Engineer: The target is a DUF3906 domain-containing protein from Sporolactobacillus: MDLYRFIVSTEEEEIPVVAAAESEEAAFRIADREIQHNFLKKPKITDIALIEKKTIRKTGAGYLIQARKSYE

The starting antibody Fv, numbered sequentially along each chain, is: VH: QVQLVQSGAEVKKPGASVKVSCKASGYTFTSKDANWMRQAPGQGLEWMGWIYATVFFITYADKFQGRVTFTLDTSISTAYMELSRLRSDDTAVYYCARRGFDKEERTRRDIWGQGTLVTVSS VL: DVVMTQSPLSLPVTLGQPASISCRSSQSLVFSEGRSLLHWYLQKPGQSPQLLIYEASNRFSGVPDRFSGSGSGTDFTLKISRVEAEDVGVYYCMQTLFVPFTFGQGTKLEIK

Modelled complex:
Amino acid sequence: MDLYRFIVSTEEEEIPVVAAAESEEAAFRIADREIQHNFLKKPKITDIALIEKKTIRKTGAGYLIQARKSYE
Amino acid sequence: QVQLVQSGAEVKKPGASVKVSCKASGYTFTSKDANWMRQAPGQGLEWMGWIYATVFFITYADKFQGRVTFTLDTSISTAYMELSRLRSDDTAVYYCARRGFDKEERTRRDIWGQGTLVTVSS
Amino acid sequence: DVVMTQSPLSLPVTLGQPASISCRSSQSLVFSEGRSLLHWYLQKPGQSPQLLIYEASNRFSGVPDRFSGSGSGTDFTLKISRVEAEDVGVYYCMQTLFVPFTFGQGTKLEIK
């Protein structure tokens, strides 16, 4: 089991996605599903890249996700 | 009309640093992303990394981690690549490029700078 | 890293004849059904690379229709139906699914 980090580009925005999966193929399906499930209009994906992968060990695994500053 | 214009050729000694600029002309860096590649004389293309400011992310290829820094100055539509601790095998033409879907123009773009020759000689 | 392997590395072609270049990746480049993140570039002598084909089979804007791409997953082919003098240069395949992005070694096309 690995933790996968993607950047998914749509016609409107770039979306970081994290998935836990047994393979790259499963991780891509999870990323696509999460994008399609979480938008009222199904976005057109224009690009995707797997940025990094790490093993989920007994002590756990994670990625820091930095929120955009939106208070301006 | 739309182009990326890079800084001029440089000659450096081993151990020095080089900073290559890449200025967008005829459009703006609205996506704030740039790819960097290099090509040693007579060799193939090698991806060095990218800066993808819209998600506050910079990725360096592992080979360059610790020696390369990407920056972007959106006020003058200019991206920079700085490579430190130069070695003779860093002699190459360095390219910046913008690839992928352009959200402002709503079409795919693929634009490369003209290249910057960096020669590292002992 | 994903290894991209091109064949042949040198391709002498008679003017007006077809040409074919193969690219194989060490991992599948499919991220969704029918979409492989494999691209073809031409670097003409003394120039920067220019995009010919994106996502295996889509011709980039302004590219002549004598260029076509095919394949999916790990095996990809670029074809030129009738080679012209302006097609001389080095052809690269590139994958953009896995960081680091990687290129094939290049195929040098020459008129014999």

Analyst: Every structure, gain, loss or lack of effect described here is computed, not measured.

Engineer: What happens with VL R35K and VL F101Y together?

Analyst: Predicted binding is greatly reduced. Originally, VL R35 hydrogen-bonds to the backbone of target I45, and VL F101 rests against target A49. Lysine may lose that bond, or the added hydroxyl may crowd the alanine, but the mutant has no reliable pose to distinguish these explanations.

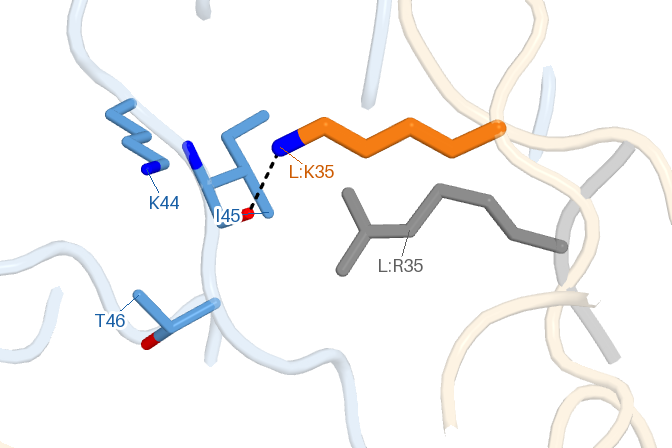
VL R35K is shown near target K44, I45 and T46, with the old side chain gray, the new one orange and target residues blue. In every panel, a dashed line is a polar contact in that particular model; the text counts only contacts that most of the models share.

Engineer: And VL F101D alone?

Analyst: It is predicted to destabilize the complex severely, leaving no trustworthy arrangement. Placing a carboxylate against the methyl group of target A49 probably sacrifices nonpolar contact and buries an unpaired charge. The start remains the running best.

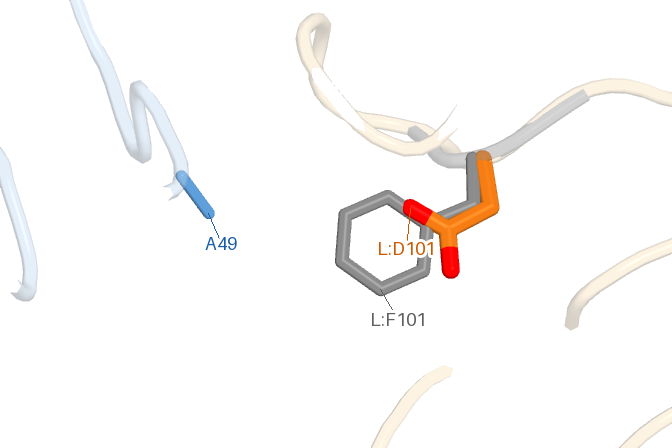
VL F101D is overlaid on the earlier pose beside target A49.

Engineer: What does aspartate do in CDR-H2, as VH F57D?

Analyst: Predicted binding is improved, and this becomes the running best. Phenylalanine lies against target R5, I7 and I51; aspartate keeps the I7 contact and forms a salt bridge with R5. Elsewhere, VH W50 reaches target A49, while VH Y52 loses its hydrogen bonds to target S9 and E14 and its packing against E14. The new charge pair plausibly outweighs those losses.

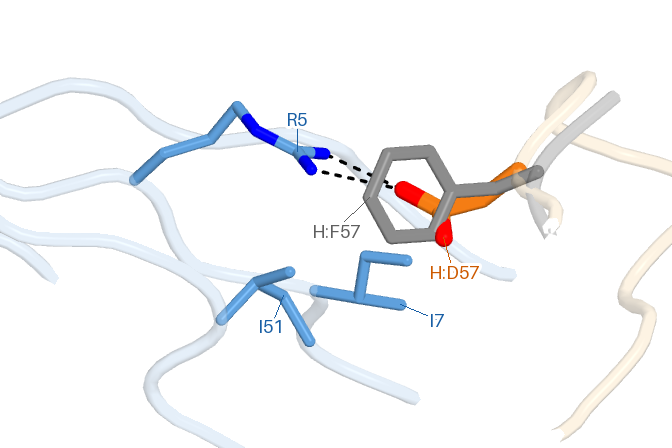
VH F57D is shown with target R5, I7 and I51.

Engineer: On that background, how do VH F101N and VL F31I fare?

Analyst: The mutant is a far poorer predicted binder and cannot be placed with confidence. In the running best, VH F101 meets target E11 and T46, and VL F31 covers target I45 and I48. Both replacements remove a broad aromatic surface, so either could be responsible.

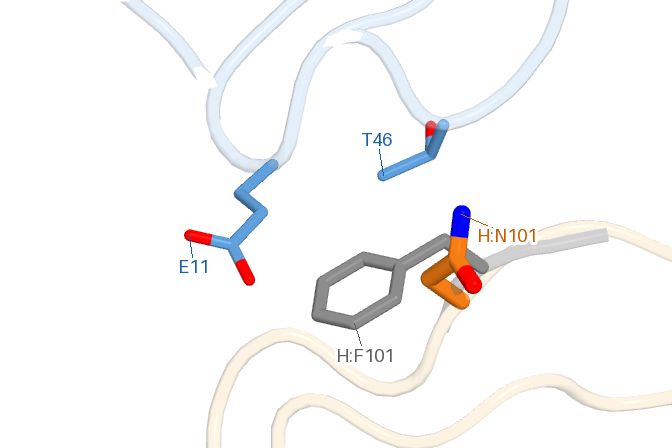
VH F101N is overlaid on the earlier pose near target E11 and T46.

Engineer: What about VH D57W with VL Q27R?

Analyst: The modelled interface deteriorates sharply. Tryptophan lies against target R5 and I51 but gives up the salt bridge and the contact with target I7, and VH W50 leaves target A49. VL R27 pairs with target E24, which glutamine only grazes. That new bridge apparently cannot make up for the accompanying changes.

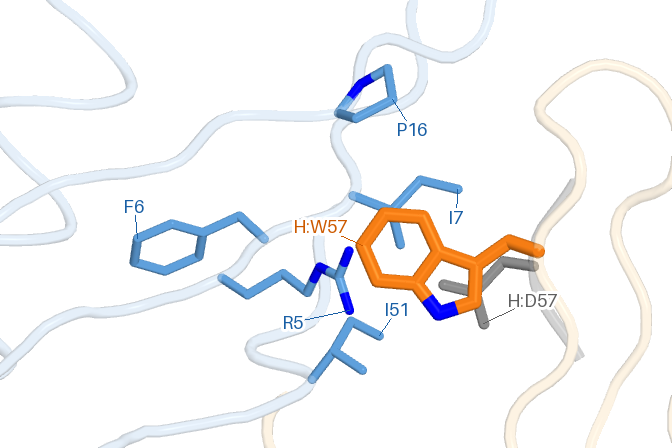
VH D57W is shown with target R5, F6, I7, P16 and I51.

Engineer: Suppose neighbouring side chains trade places, through VH F56D and VH D57F.

Analyst: That is expected to reduce affinity greatly, and no dependable pose emerges. The swap removes both the VH F56 ring from target R68 and Y71 and the VH D57 bridge to target R5. The loop's net charge is the same, suggesting that the exact placement of the acid matters.

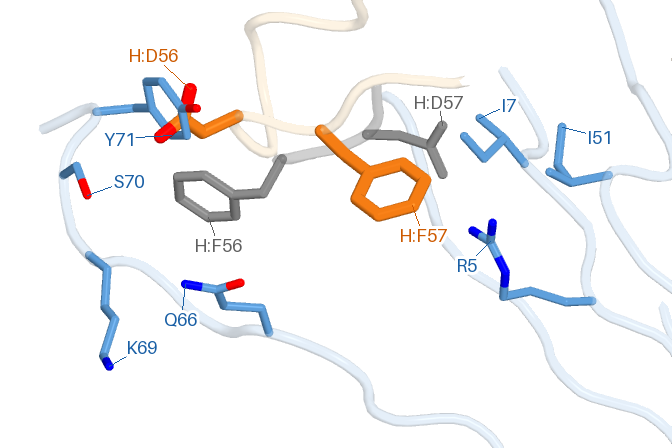
VH D57F and F56D are overlaid on the earlier pose with target R5, I7, I51, Q66, K69, S70 and Y71.

Engineer: In CDR-L1, what comes of VL V30D plus VL F31L?

Analyst: Predicted binding is much reduced, with the new contacts uncertain. VL V30 only brushes target F28, whereas VL F31 sits against target I45 and I48. Leucine may cover those isoleucines less well, or aspartate may be unwelcome beside this hydrophobic patch.

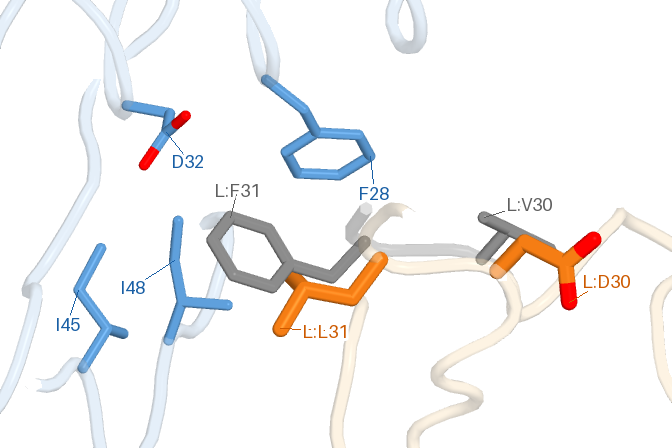
VL F31L and V30D are overlaid on the earlier pose with target F28, D32, I45 and I48.

Engineer: And VH F56D with VL L37M?

Analyst: This pair is predicted to stabilize the complex, and both replacements carry forward. VH D56 skims target Q66, R68 and K69, replacing the ring's contacts with target R68 and Y71. VL M37 lightly touches target D47 and I48, where leucine rests firmly on I48. VH Y52 regains target E14 and VL F31 gains target D32, but VH K103 and R106 lose salt bridges to target E14 and E12, respectively. These mixed changes do not clearly explain the gain.

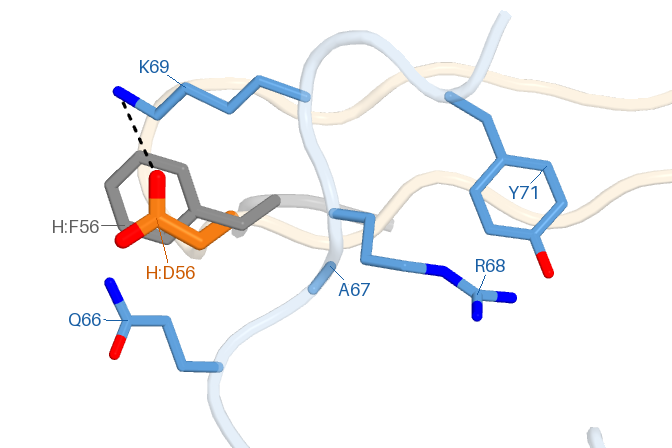
VH F56D is shown with target Q66, A67, R68, K69 and Y71.

Engineer: From there, what does VH Y52V do alone?

Analyst: It gives a far poorer predicted binder, without a credible pose. Tyrosine leans on target E14, and the much smaller valine may support this version of the loop, with aspartate at VH 56, too weakly.

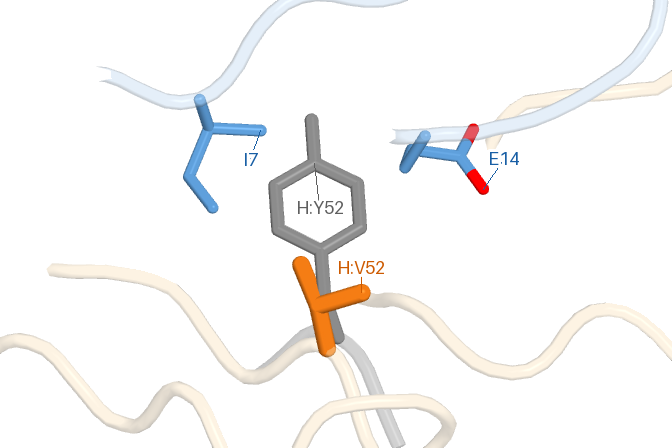
VH Y52V is overlaid on the earlier pose near target I7 and E14.

Engineer: How about VH Y52F together with VL L97Y?

Analyst: The modelled interface deteriorates markedly. VH F52 preserves the contact with target E14. VL Y97 keeps the backbone hydrogen bond to target L50, but its side chain meets target I48 instead of F28, and VL V99 loses its packing against L50. The larger residue may fit this patch badly, although the missing VH hydroxyl could also contribute.

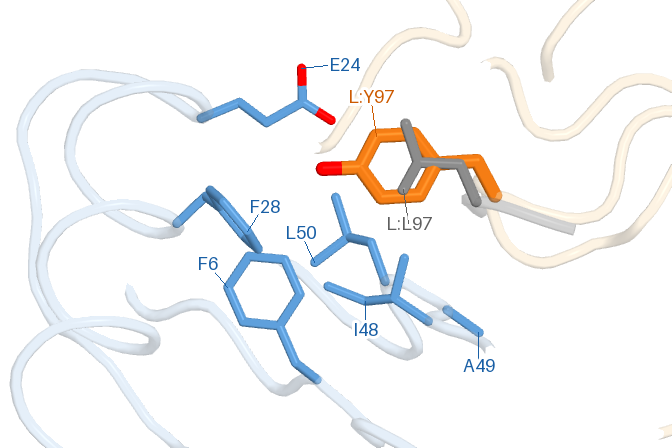
VL L97Y is shown with target F6, E24, F28, I48, A49 and L50.

Engineer: What follows from VH D57F and VL F98Y?

Analyst: Predicted binding is reduced. VL Y98 touches target E24, F28 and L50, just as phenylalanine does. VH F57 contacts target I7 and I51 but cannot form the salt bridge to target R5. That loss is the likelier cause, given the earlier single replacement at VH 57.

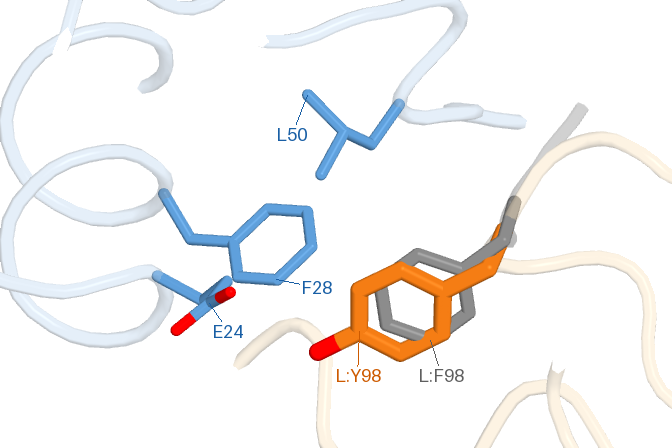
VL F98Y is shown with target E24, F28 and L50.

Engineer: And VH D56G combined with VH R99K?

Analyst: They are predicted to destabilize the complex greatly, and its geometry becomes uncertain. VH D56 makes only glancing contacts, while VH R99 forms a salt bridge with target D47. Glycine could loosen CDR-H2, or lysine could lack the reach and hydrogen-bonding geometry of arginine.

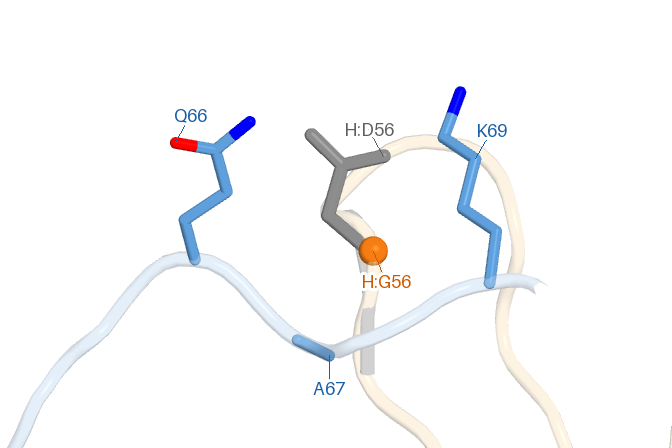
VH D56G is overlaid on the earlier pose near target Q66, A67 and K69.

Engineer: What if VH Y52V comes with VH D56F?

Analyst: The combination is expected to enhance affinity and becomes the running best. Valine keeps the contact with target E14, and phenylalanine lies along target Q66, A67, R68 and K69, a stretch that aspartate hardly reaches. VH I51, A53 and I58 also gain contact with target Y71. This mutant differs from the Y52V single mutant only at VH 56, so the ring makes the difference when valine is present, perhaps by anchoring the loop against the target's C-terminal segment.

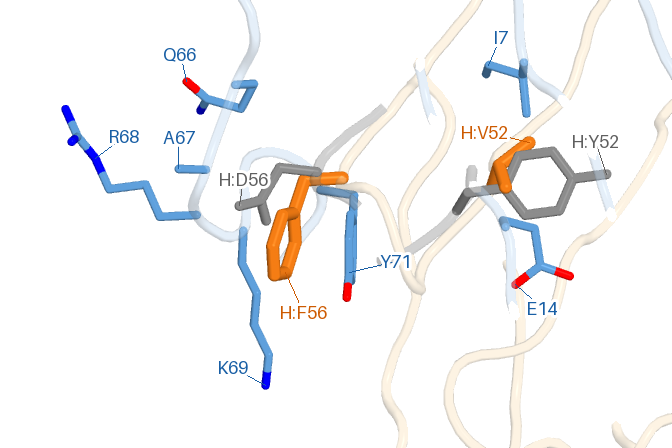
VH D56F and Y52V are shown with target I7, E14, Q66, A67, R68, K69 and Y71.

Engineer: How does VH F101L compare with that?

Analyst: It is a poorer predicted binder. Leucine retains target E11 but loses T46, and a new salt bridge from VH R108 to target D47 does not compensate. The wider ring seems better able to span target E11 and T46.

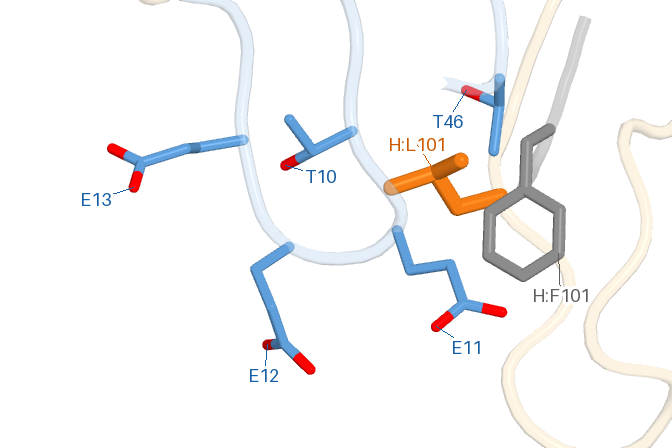
VH F101L is shown with target T10, E11, E12, E13 and T46.

Engineer: What is the effect of VH F56E?

Analyst: Predicted binding is drastically reduced, and the mutant finds no convincing pose. Glutamate might seem to complement target R68 and K69, but it removes the ring lying along that segment. With valine at VH 52, both acids fare badly here, suggesting that packing matters more than charge in this background.

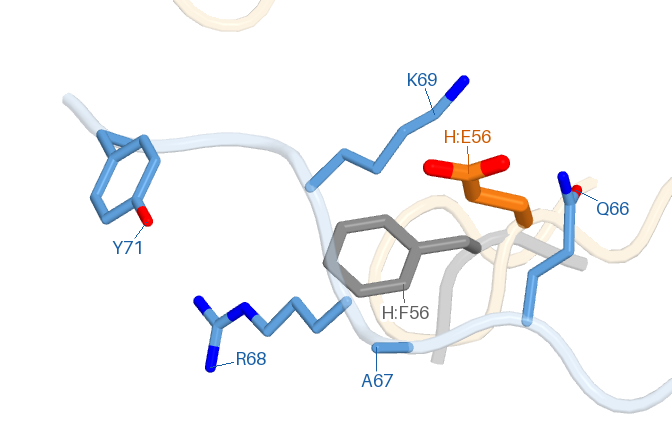
VH F56E is shown with target Q66, A67, R68, K69 and Y71.

Engineer: And VH T54D with VL F31L?

Analyst: These are expected to reduce affinity steeply, with no reliable structure to inspect. VH T54 hydrogen-bonds to target E14, which aspartate would probably repel. VL F31 now touches target F28, D32, I45 and I48, a spread that leucine may not cover. Their effects cannot be separated.

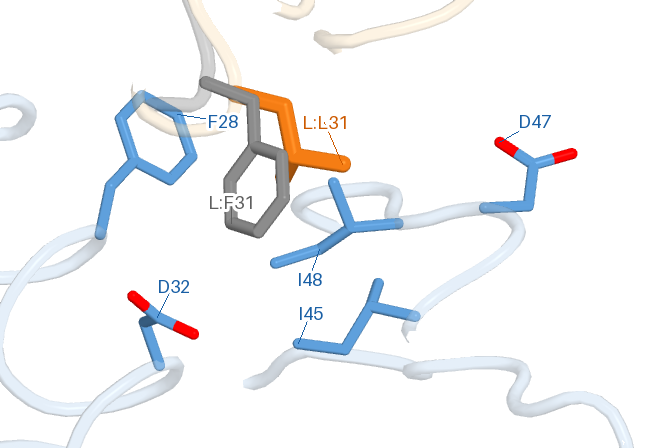
VL F31L is overlaid on the earlier pose with target F28, D32, I45, D47 and I48.

Engineer: What about VH W50I alongside VH F101N?

Analyst: The pair is predicted to destabilize the complex strongly, leaving its arrangement unresolved. VH W50 rests on target I51, and VH F101 spans target E11 and T46. Shrinking both aromatics probably removes too much contact surface.

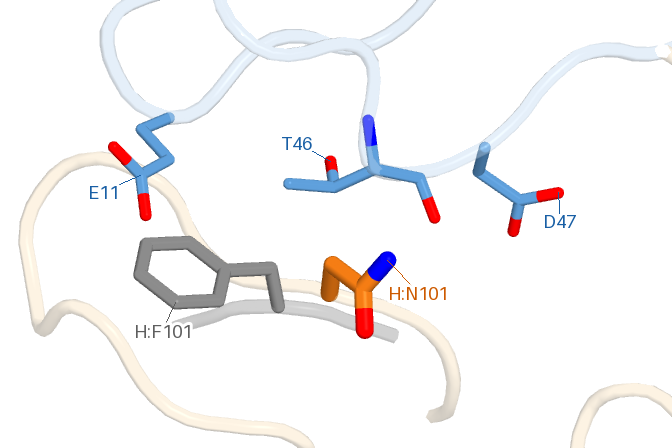
VH F101N is overlaid on the earlier pose near target E11, T46 and D47.

Engineer: Which design is best overall?

Analyst: The one carrying VH Y52V, VH F57D and VL L37M, with the original phenylalanine at VH 56. It is a far better predicted binder than the start, and its interface is modelled with confidence. Its sequence is: VH: QVQLVQSGAEVKKPGASVKVSCKASGYTFTSKDANWMRQAPGQGLEWMGWIVATVFDITYADKFQGRVTFTLDTSISTAYMELSRLRSDDTAVYYCARRGFDKEERTRRDIWGQGTLVTVSS VL: DVVMTQSPLSLPVTLGQPASISCRSSQSLVFSEGRSMLHWYLQKPGQSPQLLIYEASNRFSGVPDRFSGSGSGTDFTLKISRVEAEDVGVYYCMQTLFVPFTFGQGTKLEIK

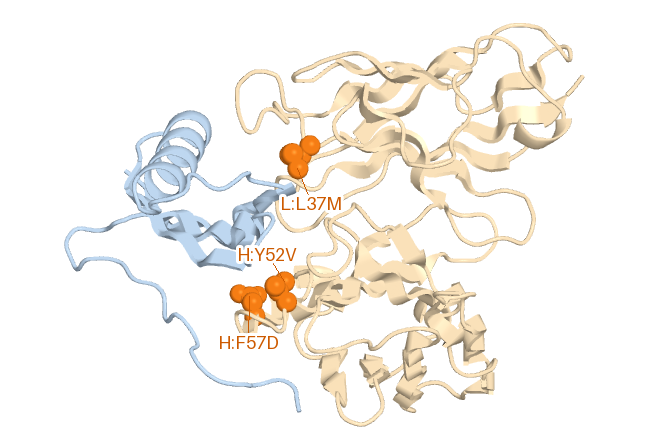
The whole final complex shows the target in pale blue and the binder in pale orange, with side chains that differ from the start as orange spheres.

Engineer: What does this target want from a binder?

Analyst: The predictions favor well-placed charges amid broad nonpolar contacts. Single replacements support aspartate at VH 57 facing target R5, and phenylalanine at VH 101 across target E11 and T46 and at VL 101 against target A49. They also support phenylalanine at VH 56, along target Q66 to K69, when VH 52 is valine, so those positions are best chosen together.

Paired replacements argue less directly for keeping aromatics at VL 31 and VH 50, leucine at VL 97, threonine at VH 54, and arginine at VL 35 and VH 99. The modelled interface also uses backbone hydrogen bonds from VL L97 and V99 to target L50 and from VH L72 to target Y71, plus salt bridges from VH R106 to target E11 and E12. VL M37 touches target D47, but its own contribution is never isolated.

The predictions disfavor bulky aromatics at VH 57, smaller side chains at VH 101, an acid against target A49, and an acid at VH 56 combined with valine at VH 52.